Edits to an antibody Fv against a bacterial Fic family protein

A loop phenylalanine, flanked by aliphatic side chains from neighbouring helices, marks the binding site on this bacterial Fic family protein, or domain of one. All structures and changes in binding described here were computed, and none was confirmed by measurement.

Target: MTFPVSEQVTEQVKKLVKVLDKEMDRQEIQNKLGLSHRENFRSNYLKPALNVGFVEMTIPDKPNSSLQKYRLTILGKQLKGKL

Starting Fv: VH: QVQLVQSGAEVKKPGSSVKVSCKASGGSSINMLVSWVRQAPGQGLEWMGWIILIIGTTNYAQKFQGRVIITADESSNTAYMELNSLKSEDTAVYYCAKSEFGYNQRYRLYYAGGFDIWGQGTMVTVSS VL: DIVLTQTPLSLPVSLGDQASISCRSSQSLVRPGLGSSLHWYLQKPGQSPKLLIYKASNRASGVPDRFSGSGSGTDFTLKISRVEAEDLGVYFCSQSRLSSPATFGAGTKLELK

Numbering is sequential along each chain. Initially, heavy-chain I30 and F101 both touched that phenylalanine, target F54. CDR-H2 lay against the helix bearing target L75, Q78 and L79, while CDR-H3 reached the strand bearing target E56. Each trial was compared with the running best, at first the starting design.

Trial 1. Heavy-chain I55L ranked about level with the running best. In CDR-H2, isoleucine had packed against target L75 and L79, with a backbone hydrogen bond to K82. Leucine touched target Q78 and L79 instead, and heavy-chain Q105 lost its contact with target E56. One aliphatic side chain apparently served as well as the other, and the edit was not kept.

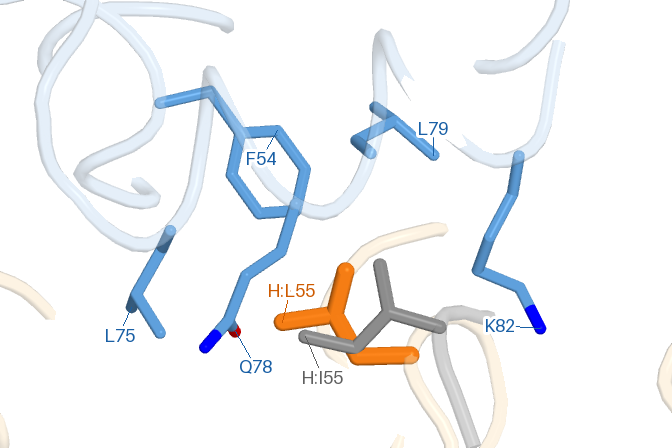
Heavy-chain I55L beside target L75, Q78, L79 and K82, with the old side chain gray, the new one orange and target residues blue. Each close-up shows one of several predicted models, with close polar atoms joined by dashes; the description keeps to bonds found in a majority of the models.

Trial 2. Heavy-chain I55N left predicted binding essentially unchanged. Asparagine still lay against target L79 and hydrogen-bonded to the backbone of L75. Heavy-chain T57 picked up target L75, while heavy-chain N31 lost target V52. The polar bond may have offset the reduced hydrophobic surface. Isoleucine stayed.

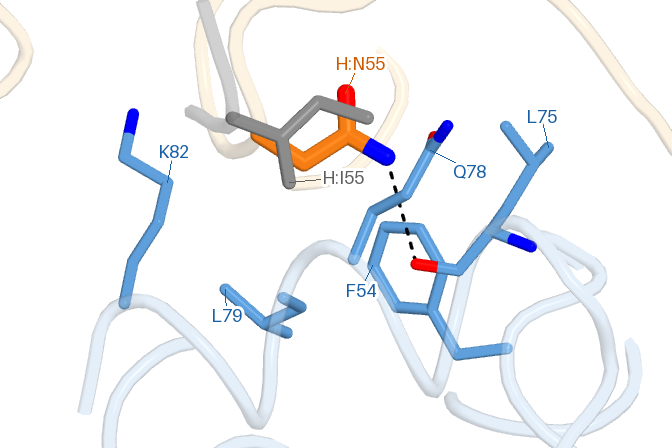
Heavy-chain I55N with target L75, Q78, L79 and K82.

Trial 3. Heavy-chain F101I was a far poorer predicted binder. The CDR-H3 phenylalanine had rested on target F54, and with isoleucine the complex could not be placed reliably. Aromatic packing may have helped seat the loop in this design.

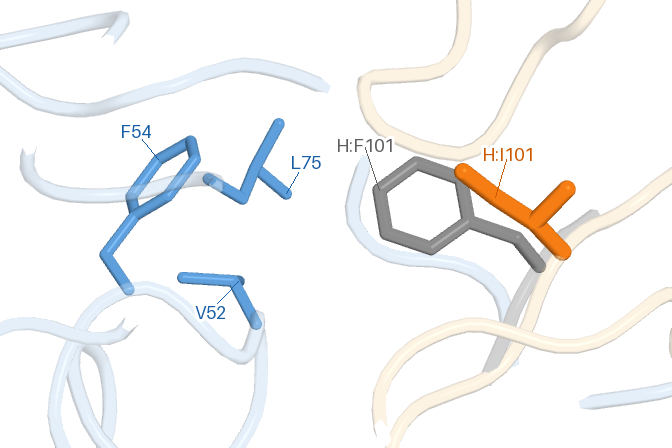
Heavy-chain F101I with target V52, F54 and L75.

Trial 4. Heavy-chain Y103I ranked much lower. This CDR-H3 tyrosine had covered target G53 and T73 and hydrogen-bonded to E56. Isoleucine has neither a flat ring to lie over a glycine nor a hydroxyl for the carboxylate, which may be why no dependable binding mode emerged.

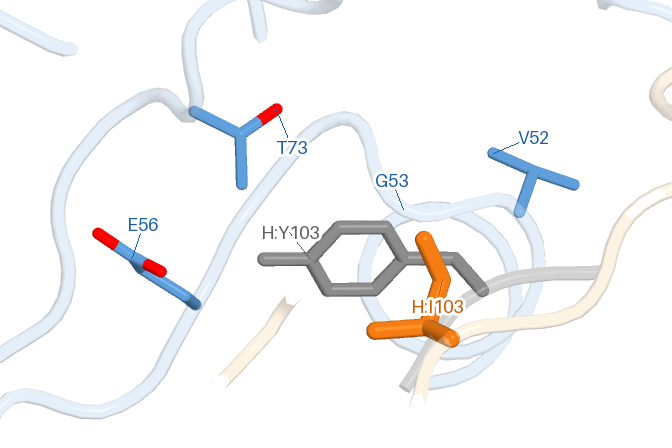
Heavy-chain Y103I with target V52, G53, E56 and T73.

Trial 5. Heavy-chain Y103V was predicted to destabilize the complex severely. Valine is shorter still and equally unable to bond to target E56. The docking was again uncertain, suggesting that a branched aliphatic residue could not replace the tyrosine.

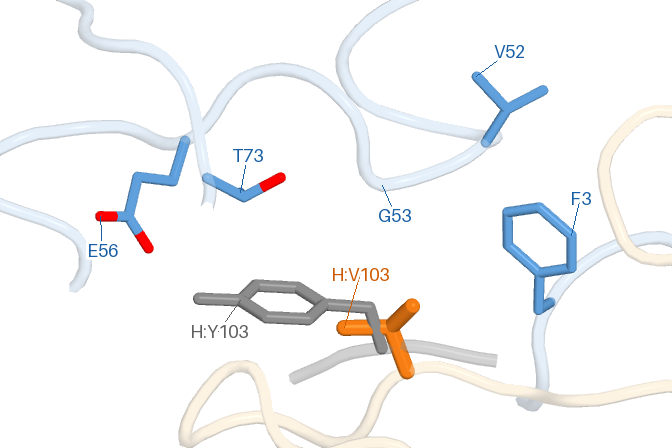
Heavy-chain Y103V with target V52, G53, E56 and T73.

Trial 6. Heavy-chain F101I+Y103W was far inferior by the score. Both side chains facing target G53 and F54 changed, and the new arrangement was too uncertain to interpret. Because F101I alone had already been damaging, this said little about tryptophan at position 103.

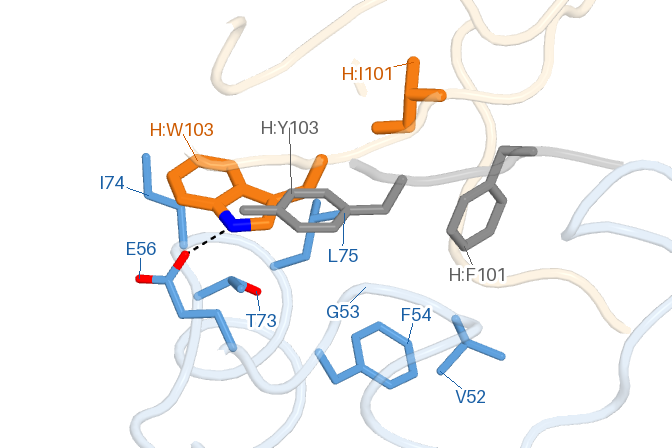
Heavy-chain F101I+Y103W with target G53, F54, E56 and T73.

Trial 7. Heavy-chain N31G+A112G was predicted to bind much more weakly. N31 in CDR-H1 had touched target V52, whereas A112 in CDR-H3 had no stable partner. The variant found no well-defined placement. Lost packing or the added flexibility of glycine could be responsible, and the edits were not separated.

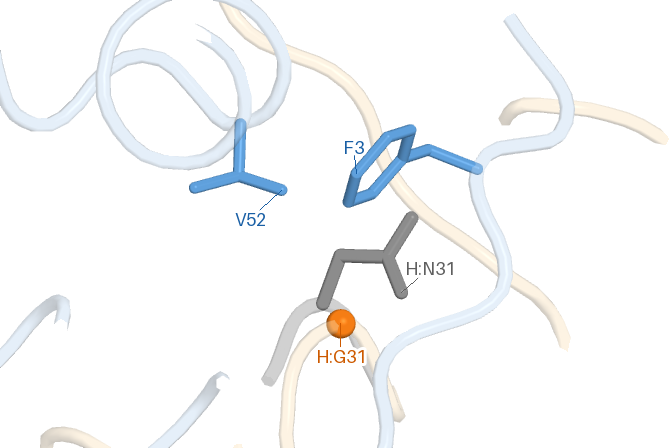
Heavy-chain N31G, overlaid on the earlier design's pose, with target F3 and V52.

Trial 8. Heavy-chain S29M+Q105D ranked far below the running best. S29 in CDR-H1 had made no lasting contact, while Q105 in CDR-H3 had lain against target E56 and P60. An aspartate there could repel E56, but without a trustworthy model of the complex, and with methionine added too, the cause remained open.

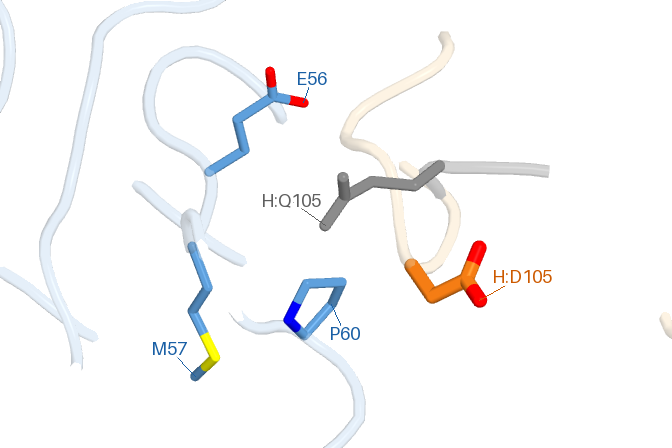
Heavy-chain Q105D, overlaid on the earlier design's pose, with target E56, M57 and P60.

Trial 9. Heavy-chain Y110V was a much poorer predicted binder, with no reliable docked structure. This CDR-H3 tyrosine had no persistent target contact in the starting design, so the contacts did not explain the loss. It may have supported the loop's shape.

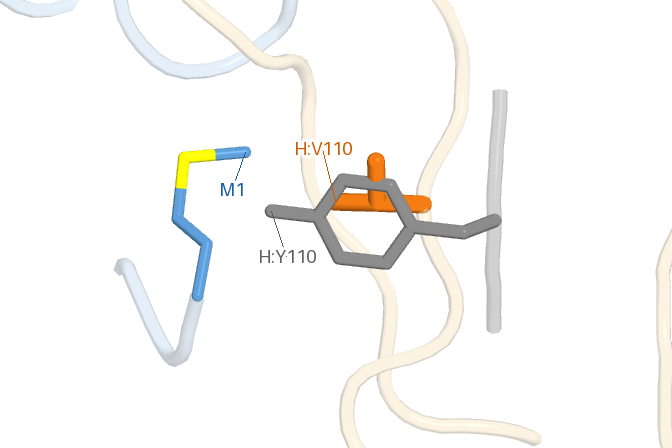
Heavy-chain Y110V, overlaid on the earlier design's pose, with target M1.

Trial 10. Heavy-chain T57V made no appreciable difference to the ranking. The CDR-H2 threonine had hydrogen-bonded to target Q78, which valine, similar in shape but lacking the hydroxyl, only grazed. The salt bridge from heavy-chain R108 to target E56 also disappeared. Neither bond seemed decisive, and threonine was retained.

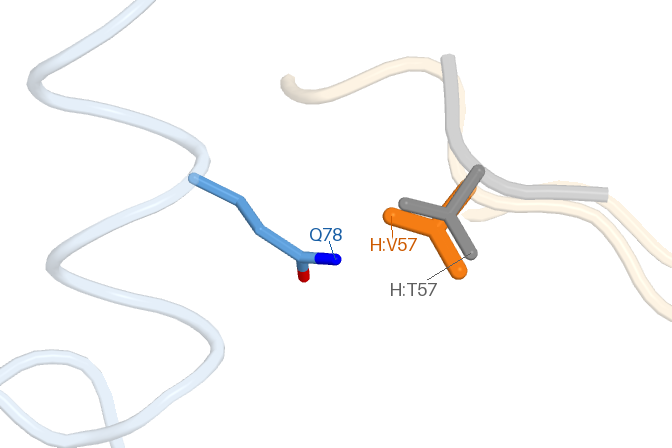
Heavy-chain T57V with target Q78.

Trial 11. Heavy-chain A112L was predicted to bind more tightly. Where alanine had no steady partner, the longer leucine reached target F3, plausibly burying more hydrophobic surface. Heavy-chain S29 gained target V5, heavy-chain Y103 exchanged target T73 for V52, and heavy-chain Q105 hydrogen-bonded to the backbone of target M57. This variant became the running best.

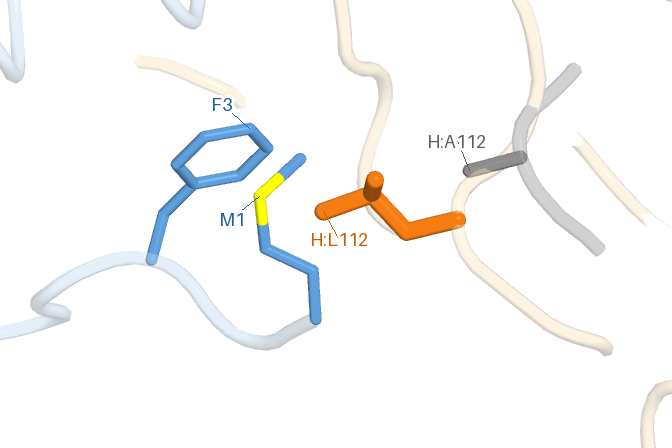
Heavy-chain A112L with target M1 and F3.

Trial 12. Heavy-chain F101I+R108G ranked on a par with the new running best. F101 had by now shifted onto target V52, and isoleucine merely brushed N51 and V52. Glycine gave up the salt bridge to target E56. Heavy-chain I54 replaced I30 on target F54, and the contacts with target F3 and V5 were lost. The cost of F101I evidently depended on context, perhaps on L112 or G108. The pair was not carried forward.

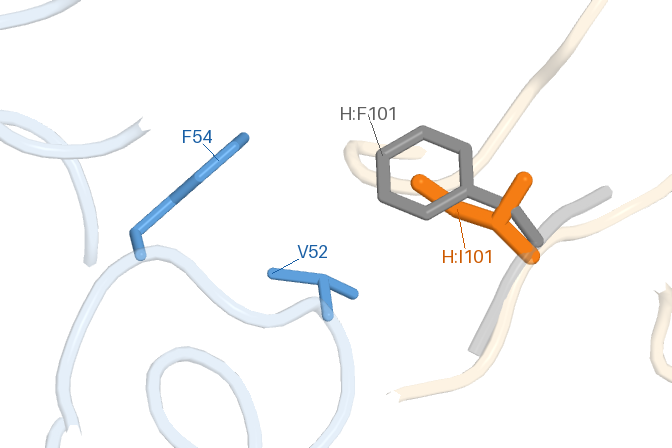
Heavy-chain F101I with target V52 and F54.

Trial 13. Heavy-chain S29G+Y103L was predicted to destabilize the complex greatly. S29 had touched target V5. Y103 had packed against target V52 and G53 and bonded to E56, with a backbone-to-backbone bond to N51. No convincing complex was obtained. This matched the earlier aliphatic replacements of Y103, although the glycine may have contributed.

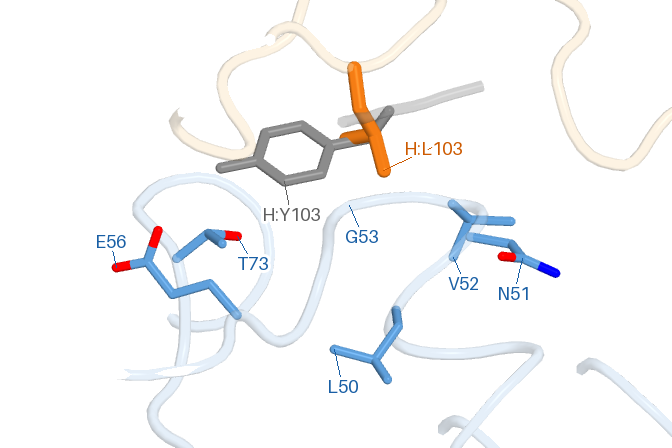
Heavy-chain Y103L with target N51, V52, G53 and E56.

Trial 14. Heavy-chain I55L + light-chain S36D was far superior by the score. Isoleucine had touched only target L75 in the running best, whereas leucine spanned L75, Q78 and L79. Light-chain position 36, in CDR-L1, had no steady target contact before or after. Heavy-chain F101 and Y103 left target V52 and gained L75 and T73, respectively. Heavy-chain Q105 added a bond to the backbone of target L50, and heavy-chain S29 lost target V5. Broader helix packing may have helped, but I55L had been neutral in trial 1, so neither edit could be credited alone. Both entered the running best.

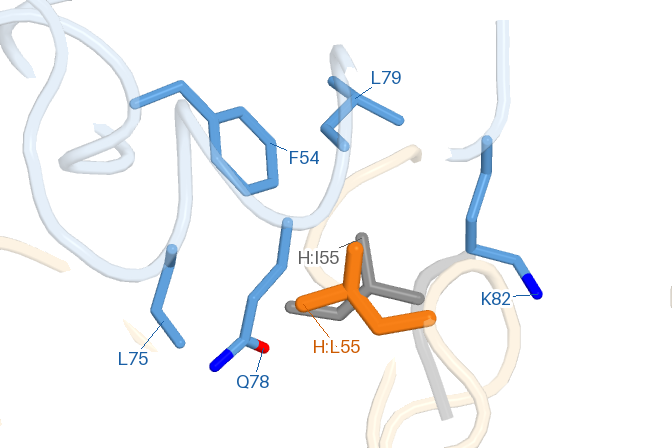
Heavy-chain I55L with target F54, L75, Q78 and L79.

Trial 15. Heavy-chain Q105W+Y110M ranked much lower. Q105 had hydrogen-bonded to the backbone of target L50, V55 and M57, whereas tryptophan only packed against M57 and P63. Y110, now engaged, had bonded to target T73 and the G53 backbone while covering G53 and L75. Methionine kept only L75. The loss of these polar anchors probably mattered, though each edit's share was unknown.

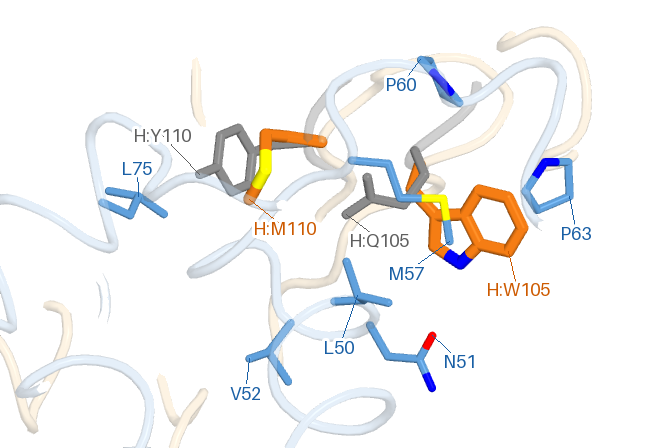
Heavy-chain Q105W+Y110M with target L50, M57, P63 and L75.

Trial 16. Heavy-chain G102V+Q105F was predicted to bind far more weakly. In CDR-H3, G102 had skimmed target N51 and V52, and valine skimmed only N51. Phenylalanine lay against target M57 and P60 but could not reproduce glutamine's hydrogen bonds. Heavy-chain R108 also lost target P60 and its bonds to the M57 and T58 backbone. The exposed backbone here seemed to favor an amide, although valine may also have strained the loop.

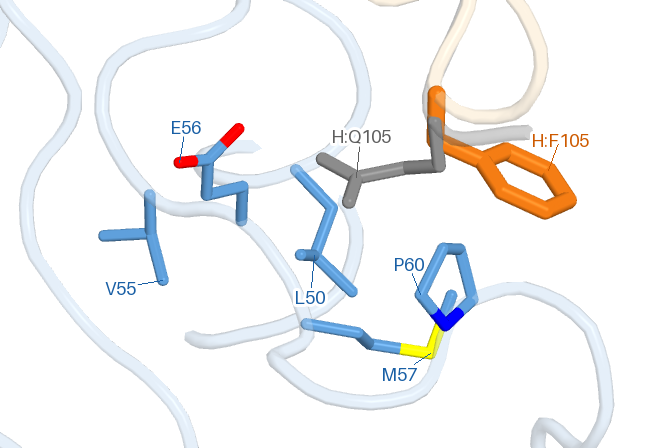
Heavy-chain Q105F with target L50, V55, M57 and P60.

Trial 17. Heavy-chain I30K was a poorer predicted binder. The CDR-H1 isoleucine had nestled among target T10, V13, V52 and F54, whereas lysine lay along E7 and T10. Heavy-chain S28 gained target S6, and heavy-chain L55 replaced F101 on target F54. A charged side chain was probably ill suited to this hydrophobic patch, and isoleucine stayed.

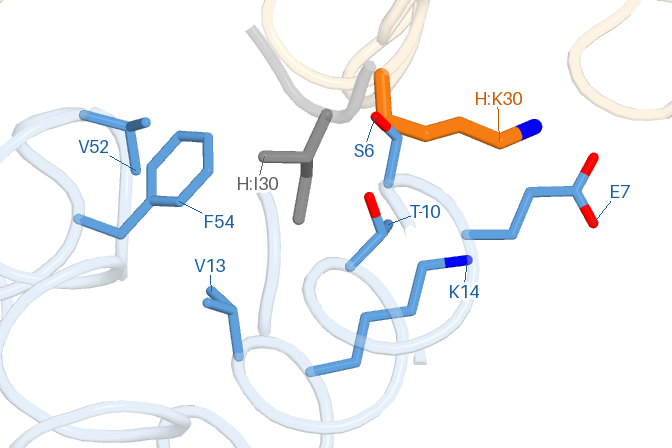
Heavy-chain I30K with target E7, T10, V13, V52 and F54.

The best design overall came from trial 14 and carried heavy-chain I55L+A112L with light-chain S36D. It ranked far above the start, and its interface was predicted with confidence.

Final Fv: VH: QVQLVQSGAEVKKPGSSVKVSCKASGGSSINMLVSWVRQAPGQGLEWMGWIILILGTTNYAQKFQGRVIITADESSNTAYMELNSLKSEDTAVYYCAKSEFGYNQRYRLYYLGGFDIWGQGTMVTVSS VL: DIVLTQTPLSLPVSLGDQASISCRSSQSLVRPGLGDSLHWYLQKPGQSPKLLIYKASNRASGVPDRFSGSGSGTDFTLKISRVEAEDLGVYFCSQSRLSSPATFGAGTKLELK

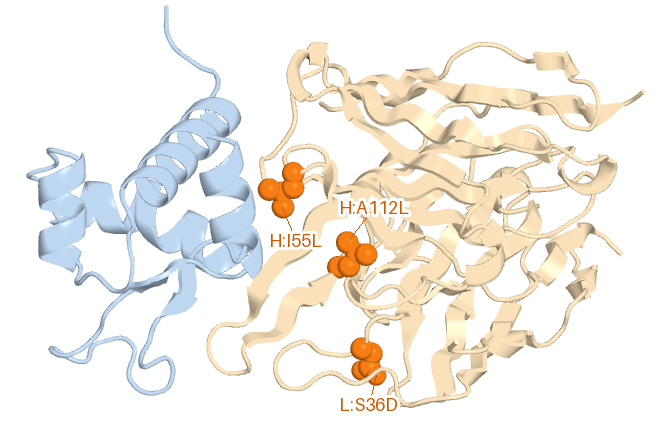
The final complex, with the target pale blue, the binder pale orange and side chains that differ from the start as orange spheres.

The predictions favored hydrophobic cover around target F54, with isoleucine at heavy-chain 30 against target V13, V52 and F54, and phenylalanine at heavy-chain 101, albeit replaceable in one context. Leucine outranked alanine at heavy-chain 112. The helix bearing target L75 and L79 was more permissive, accepting isoleucine, leucine or asparagine at heavy-chain 55, with leucine in the best design.

From target L50 to M57, the predictions favored side chains that both pack and hydrogen-bond: tyrosines at heavy-chain 103 and 110, and glutamine at 105, although the last was never changed alone. Salt bridges from heavy-chain E74, R106 and R108 to target K14, D61 and E56, respectively, completed the modelled interface, but the last appeared dispensable, and R108 lay near the like-charged target R71. The predictions argued against lysine at heavy-chain 30, aliphatic replacements for either tyrosine and, less certainly, acidic or aromatic residues at heavy-chain 105.